Designing an antibody against a helical surface of a secreted protein

The surface this antibody covers is mostly helical, with a hydrophobic patch bordered by polar and charged side chains. It belongs to a secreted protein, of which this sequence may be one domain.

Target: MAFQTEFEFTLPKGYVDGEGNLHRQGIMRLATAADEVLPLKDPRVQQNPAYLTVILLSRVMVKLGSLPEVNPRIVEGLFVSDLSYLQEFYRQINDGGAAQVKAVCPRCEHAFTMELAPGE

Starting antibody Fv: VH: QVQLVQSGAEVKKPGSSVKVSCKASGYTFLRHFMSWVRQAPGQGLEWIGGIIPLVGKPNYNAKFQGRVTITVDKSTTTAYMELSSLRSEDTAVYFCARGGYGIFFLYLAVWGQGTTVTVSS VL: DIQMTQSPSSLSASVGDRVTITCKASQSIINYLAWYQQKPGKAPKFLIYAASRLESGVPDRFSGSGSGTDFTLTISSLQPEDFATYFCQQYRFLPWTFGQGTKLEIK

Modelled complex:
């Protein structure tokens, strides 16, 4: 049975690029341990942990409209309502998966959130 | 179920130190921001500092710089806050509080029960 | 440090009333704003993050709005268990700072 790791979303308002194109449809993937660890190396996160939101969202948004990539500058350019939506979306897809992993395997590193957790 | 259980009430003399513990359970300790917040009698809330246990480097409110030390013990999933050179105005309830899901959400989602510290001669 | 100013400092209301509490930041915090409820002798209880997102289990009579510097907590129909002190908190810039609190009392 296939495990879903990518989730489609629609931004409430959408991102307007430099050419005036509107990008509303996107895909967010599940976060991994690397997604939580690697952003800690960014000097802006070290100066202020709140920048984690920008870095982490830019890593897990694999698609937004027809943009060639989603990077921190794109995330910084989101309307506030879209940022709020994405924060909650991230929480919903990862907290549900993370809560399930936590109930089964609170404490080991395994590659995968829906894997049957070792009895720890 | 996520729990933060703090050490018991303390009565201290001016000039001494206090170390409050916060035992965490029910979640991945290393990957959540842990803060310390105090509340003097009849007063509002004041953030003392915090730490991401995985990183191990605390952030302090400048008001407490030089008097506060925040540490963690990863093996016991316990956070500590030590406040030195105590004064009567340090009398307060001290809370530990954990951030939201992962290190991503830095608001204070889960709170310990509080530890009353009384500083009197 | 970012100052968080709540209004009013205290408020008397009756069960069933609509209550509005405001919180103003001394500079923009985007949506990095949380709300807490605290009853006497208890730890604060987390209600809202990102200015408007309700924590699981929080009754839907609570709502938050605003962005930038001006934020509002609304209780649409006050219940007996809602009489408490409410705090806003910014988490955009260290140190985290709280509003002074709004005490909501029964009329």
């Amino acid at each position: 049975m296939a495990f879903q790791t990518e989730f489609e979303f629609t931004l409430p308002k959408g991102y307007v690029d430099g050419e005036g194109n509107l990008h509303r449809q996107g895909i967010m993937r599940l976060a991994t341990a690397a997604d939580e660890v690697l952003p800690l190396k960014d000097p802006r996160v070290q100066q202020n942990p709140a920048y984690l939101t920008v870095i982490l969202l830019s890593r897990v948004m694999v698609k937004l409209g027809s943009l060639p990539e989603v990077n921190p500058r794109i995330v910084e350019g989101l309307f506030v309502s879209d940022l709020s939506y994405l924060q909650e979306f991230y929480r919903q897809i990862n907290d549900g998966g993370a809560a399930q992993v936590k109930a089964v395997c609170p404490r080991c590193e395994h590659a995968f959130t829906m894997e049957l957790a070792p009895g720890e | 179920q996520v729990q933060l259980v703090q050490s018991g009430a303390e009565v201290k003399k001016p000039g001494s130190s206090v170390k409050v513990s916060c035992k965490a359970s029910g979640y991945t300790f290393l990957r959540h921001f842990m803060s310390w917040v105090r509340q003097a009698p009849g007063q509002g809330l004041e953030w003392i500092g915090g730490i991401i246990p995985l990183v191990g480097k605390p952030n302090y409110n400048a008001k407490f710089q030089g008097r506060v030390t925040i540490t963690v013990d990863k093996s016991t999933t316990t956070a500590y806050m030590e406040l030195s050179s105590l004064r009567s105005e340090d009398t307060a309830v001290y809370f530990c509080a954990r951030g939201g899901y992962g290190i991503f959400f830095l608001y204070l989602a889960v709170w310990g029960q509080g530890t009353t510290v009384t500083v009197s001669s | 440090d970012i100052q968080m100013t709540q209004s009013p400092s205290s408020l008397s209301a009756s069960v069933g009333d609509r209550v509005t509490i405001t919180c103003k930041a001394s500079q923009s915090i985007i949506n990095y704003l949380a709300w807490y409820q605290q009853k006497p002798g208890k730890a604060p209880k987390f209600l809202i993050y990102a200015a408007s997102r309700l924590e699981s289990g929080v009754p839907d009579r609570f709502s938050g709005s605003g962005s930038g510097t001006d934020f509002t907590l609304t209780i649409s129909s006050l219940q007996p268990e809602d009489f408490a002190t409410y705090f806003c908190q910014q988490y955009r810039f260290l140190p985290w700072t709280f509003g002074q609190g709004t005490k909501l009392e029964i009329k």

Every structure and outcome here is computed, and none comes from an assay. Numbering runs sequentially along each chain, not by an antibody scheme. Antibody residues are marked heavy or light, and all others are the target's. Each candidate is compared with the parent, the best design so far.

1. Heavy F104, in CDR-H3, lies against L52, T53, L56, L57, Q87 and Y90. Light R53 hydrogen-bonds to the side chain and backbone of S84 and rests on E88. Is heavy F104L with light R53N a gain or a loss?

Result: Seemingly neither; the prediction is a wash, and the parent stays. Leucine keeps T53, L56 and Y90, and asparagine keeps the backbone bond. New contacts, including a bond from light N31 to S84, may offset those lost.

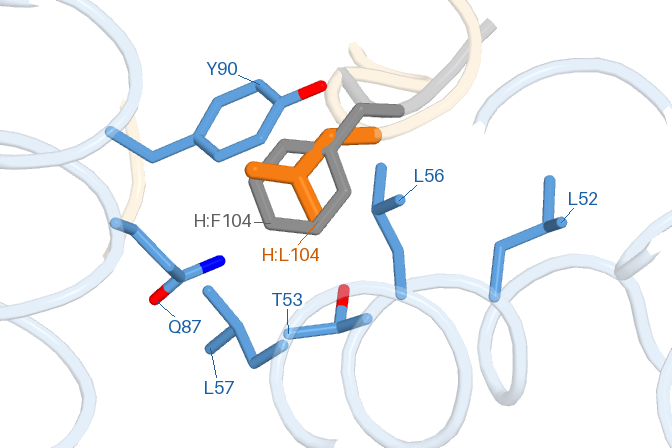
Heavy F104L beside target T53, L56 and Y90, with the old side chain gray, the new one orange and target residues blue. Only one of the repeated predictions is pictured each time, with dashes for its possible hydrogen bonds; the discussion ignores those that don't recur across predictions.

2. Light Y32 touches A50 and bonds to its backbone, while light R53 holds S84. Do light Y32V and light R53Q undermine what the parent does well?

Result: Yes, predicted binding falls sharply. The complex cannot be placed reliably, so contacts offer no explanation, though valine lacks tyrosine's reach and hydroxyl.

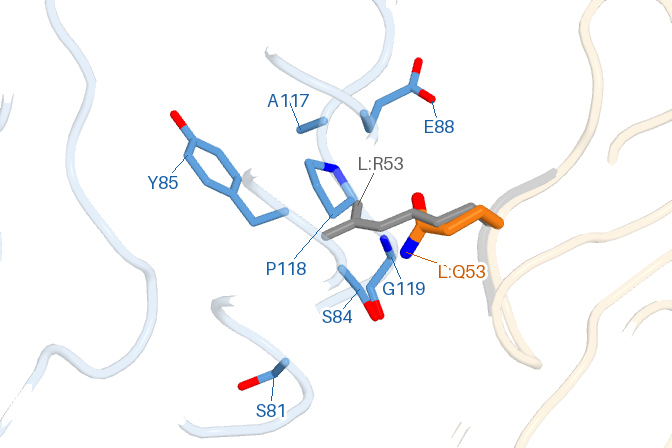
Light R53Q near target S84 and E88.

3. Light F93 grazes N48, and light L94 rests on P49. How does a candidate with light F93N and light L94V compare with the parent?

Result: It closely matches the parent in predicted affinity and is not kept. Asparagine hydrogen-bonds to N48 and valine still meets P49, but heavy F105 loses Y90 and R91, perhaps cancelling any benefit.

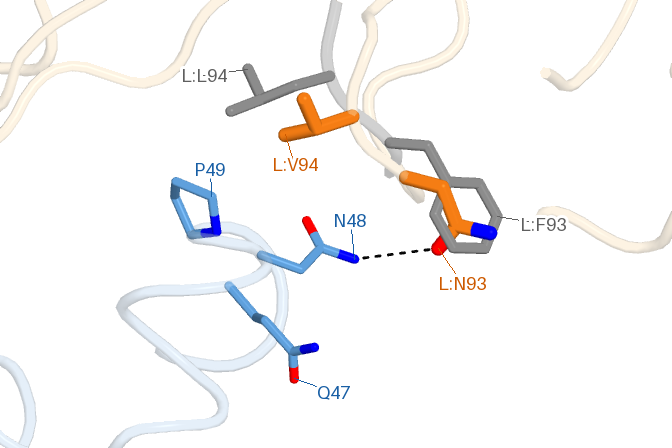
Light F93N and light L94V beside target Q47, N48 and P49.

4. Heavy F104 still covers the hydrophobic patch, and light F93 still skims N48. Do heavy F104M and light F93N make the association less stable?

Result: No, it is predicted to be more stable, and both changes enter the parent. Methionine contacts T53, L56, L57 and Y90, asparagine bonds to N48, and the backbone of heavy I103 gains a bond to E36. A flexible chain may suit the patch, and an amide the polar loop, but neither change is tested alone.

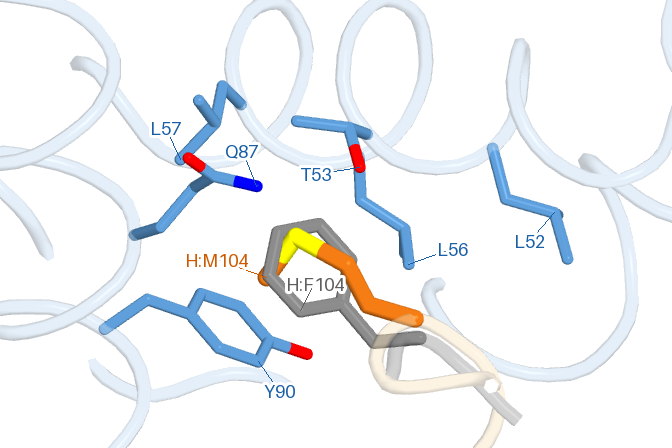
Heavy F104M among target T53, L56, L57 and Y90.

5. Heavy F105 sits against Q87, Y90 and R91, and light L94 against P49. How is binding affected by heavy F105Y and light L94Y?

Result: Negatively, in the model. Heavy Y105 bonds to the backbones of Q87 and R91, and light Y94 keeps P49. However, heavy I103 loses L56 and its bond to E36, suggesting that the added bulk disturbs the fit.

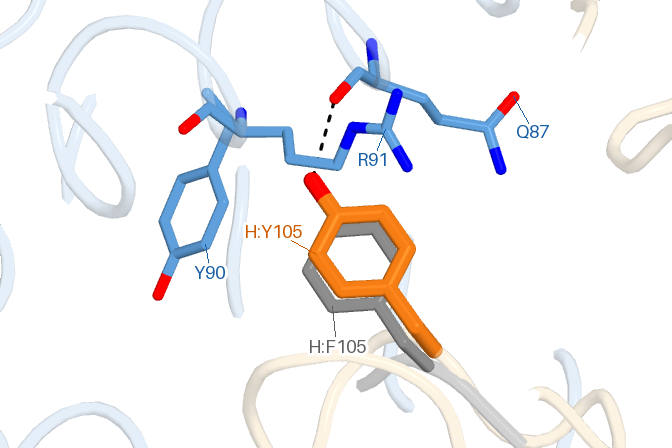
Heavy F105Y beside target Q87, Y90 and R91.

6. Light R53 engages S84 and E88, and light L94 covers P49. What do light R53D and light L94D do to binding?

Result: They greatly weaken predicted binding, and no dependable arrangement emerges. Plausibly, one carboxylate repels E88 while the other makes a poor partner for the proline ring.

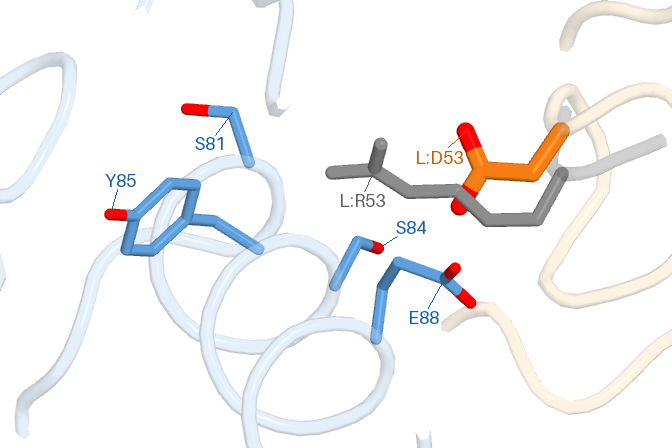
Light R53D near target S84 and E88.

7. Heavy L106 also rests on P49, and light N93 bonds to N48. Would you call heavy L106K with light N93I a gain or a loss?

Result: A large predicted loss. Both new side chains only brush the target, and N48 loses its bonds to light N93 and the light R92 backbone. The likely trouble is a charge in a hydrophobic spot, together with a hydrocarbon where a polar partner fits.

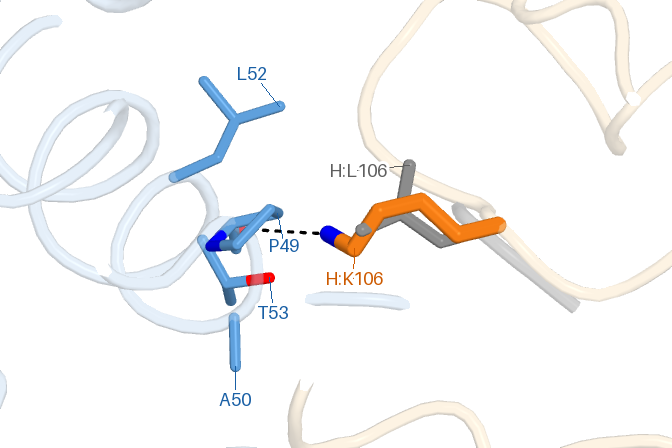
Heavy L106K near target P49 and L52.

8. Heavy Y101 lies along Y90, N94 and D95, while light A50 scarcely reaches S84 and Q87. Do heavy Y101R and light A50Y undermine the parent?

Result: No, they are predicted to build on it, and both are carried forward. Arginine forms a salt bridge with D95, the new tyrosine leans on Q87, and light Y49 adds packing with E88 and a bond to R91. Charge pairing and filled space may both contribute, despite a few contacts lost elsewhere.

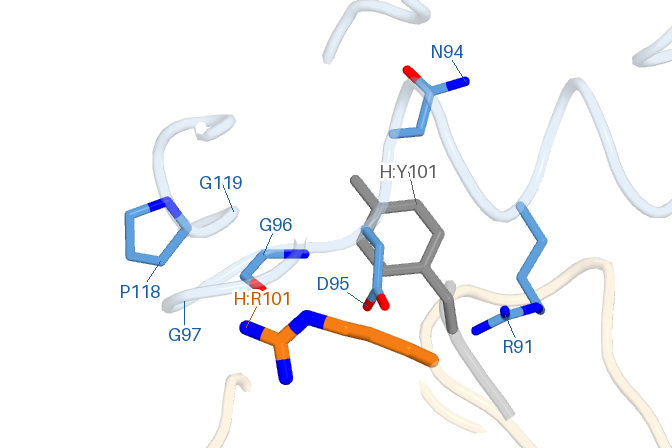
Heavy Y101R beside target R91, N94 and D95.

9. Light Y32 meets target A50, and light R53 bonds twice to S84. How does a candidate with light Y32F and light R53T compare in affinity?

Result: It is predicted to fall short of the parent. Phenylalanine keeps target A50 and adds T53, but threonine gives up S84 and hardly reaches E88, probably because it is too short.

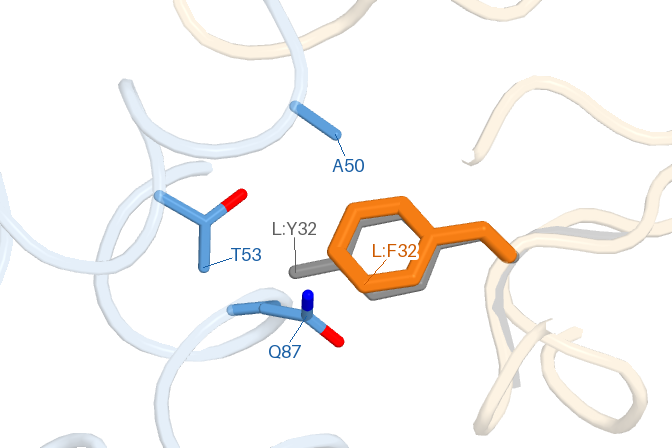
Light Y32F beside target A50, T53 and Q87.

10. Heavy M104 contacts T53, L56 and Y90. Light Y49, a framework residue, lies against E88 and R91 and bonds to both. Do heavy M104Y and light Y49D destabilize the association?

Result: Yes, the modelled association is less stable. Aspartate pairs with R91, but heavy Y104 leaves the patch for R91 and D95. The antibody shifts, and heavy R101 moves from D95 to E36. The new polar bonds apparently cannot replace the former fit.

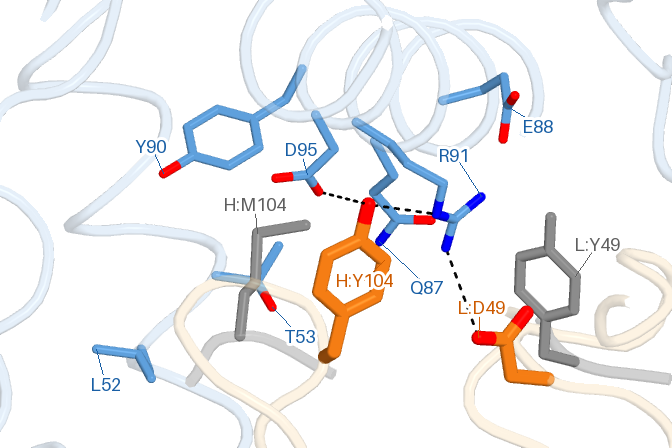
Heavy M104Y and light Y49D near target E88, Y90, R91 and D95.

11. Heavy I52 just reaches L40, and light N31 hydrogen-bonds to Q87. How is binding affected by heavy I52V and light N31M?

Result: Very negatively, by prediction. Valine still skims L40, while methionine trades the Q87 bond for V80, L83 and S84. Light Y32 loses target A50 and light Y49 loses packing with R91, so the longer chain may unsettle its neighbours, though the contacts hardly explain so large a drop.

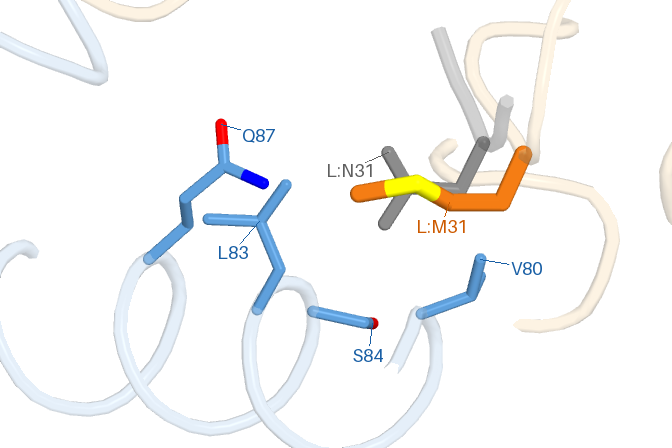
Light N31M among target V80, L83, S84 and Q87.

12. Heavy M104 occupies the hydrophobic patch, and light Y49 spans E88 and R91. What do heavy M104L and light Y49N do to binding?

Result: They weaken computed binding severely, leaving no trustworthy structure to inspect. Asparagine may be too small to replace the ring, but leucine could share the blame.

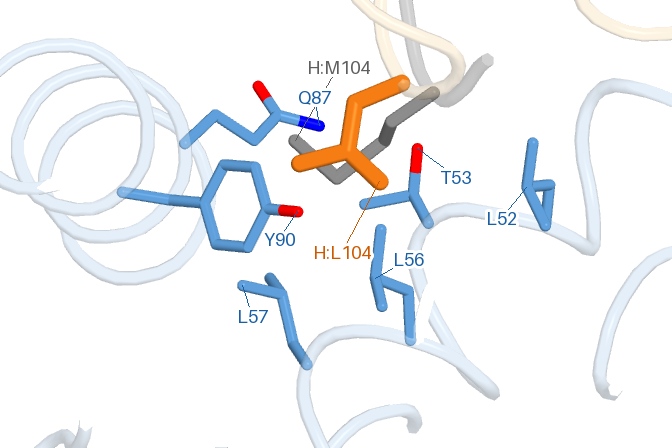
Heavy M104L near target T53, L56 and Y90.

13. Heavy R101 pairs with D95, and heavy M104 touches T53, L56 and Y90. Is heavy R101Y with heavy M104L a gain or a loss, in your view?

Result: A substantial loss in the model. Leucine keeps the same partners, and tyrosine touches N94 and D95, bonding to the N94 backbone. The missing salt bridge is a likely cause, although leucine's branched shape may also matter.

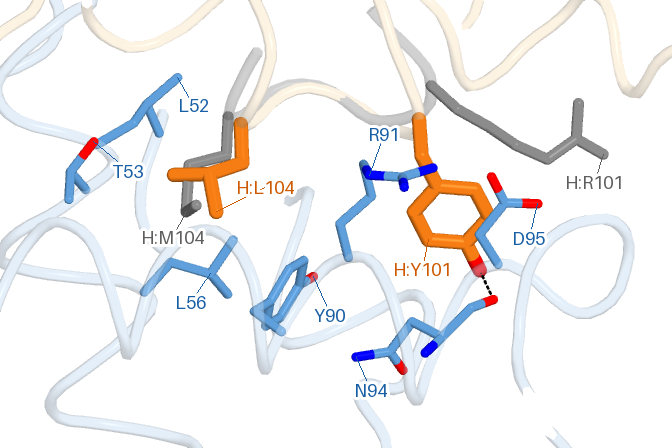
Heavy M104L and heavy R101Y near target L56, Y90, N94 and D95.

14. Heavy N59 lightly touches Q46 and P49, and light Y49 bonds to E88 and R91. Do heavy N59S and light Y49K undermine the parent?

Result: Yes, expected binding is far weaker. Serine makes no lasting contact, and lysine puts a positive charge near R91, probably replacing tyrosine's bonds with repulsion.

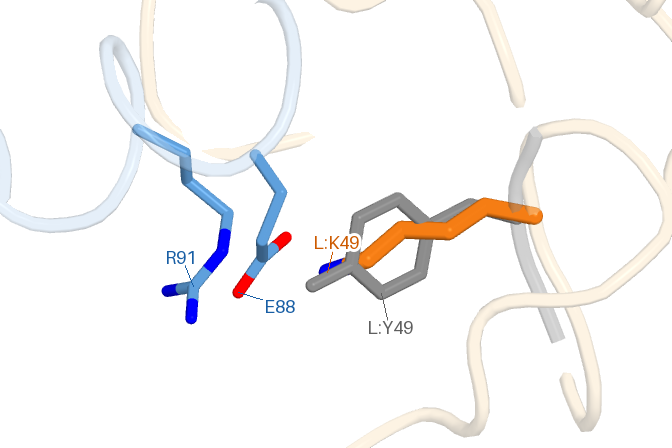
Light Y49K beside target E88 and R91.

15. Heavy F33 has no consistent target contact, and heavy V55 rests on L40. How does a candidate with heavy F33Y and heavy V55T compare?

Result: It outperforms the parent in predicted affinity and replaces it. Tyrosine grazes P49, and threonine keeps L40. Heavy R31 gains a salt bridge with E36 and heavy M104 reaches L52, while heavy I103 loses L40. The changed residues' own contacts explain little, so the benefit may be indirect.

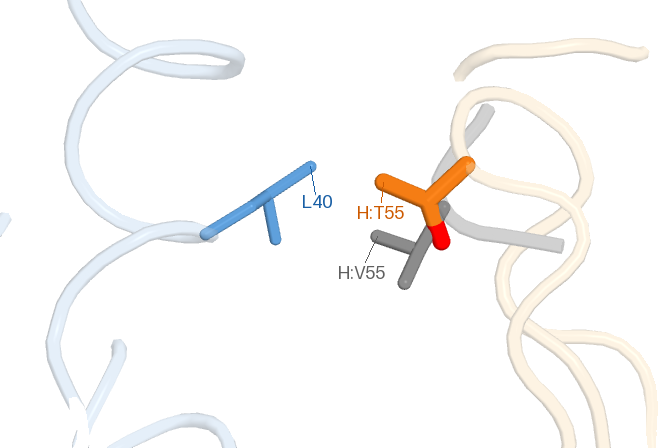
Heavy V55T beside target L40.

Candidate 15 is the best overall and is predicted to bind far better than the start, with a confidently modelled interface. It carries heavy F33Y, V55T, Y101R and F104M, plus light A50Y and F93N.

Final design: VH: QVQLVQSGAEVKKPGSSVKVSCKASGYTFLRHYMSWVRQAPGQGLEWIGGIIPLTGKPNYNAKFQGRVTITVDKSTTTAYMELSSLRSEDTAVYFCARGGRGIMFLYLAVWGQGTTVTVSS VL: DIQMTQSPSSLSASVGDRVTITCKASQSIINYLAWYQQKPGKAPKFLIYYASRLESGVPDRFSGSGSGTDFTLTISSLQPEDFATYFCQQYRNLPWTFGQGTKLEIK

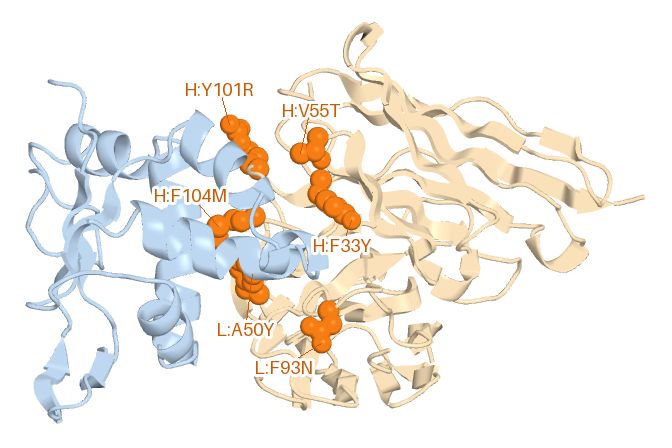
The final complex, with the target pale blue, the antibody pale orange and side chains that differ from the start as orange spheres.

What, then, does this target want? The predictions favor hydrophobic side chains at heavy 103 to 106 against P49, L52, T53, L56 and Y90, with methionine at heavy 104 in the best combinations. Around them, they favor arginines at heavy 31 and 101 for E36 and D95, and asparagines at light 31 and 93 for Q87 and N48. They also favor tyrosines at light 49 and 50 along Q87, E88 and R91, and a hydrogen-bond partner for S84 at light 53.

They disfavor candidates that bring charge to P49, place like charges beside E88 or R91, or remove the ring at light 49. Because the changes all come in pairs, each preference at a single position remains an inference.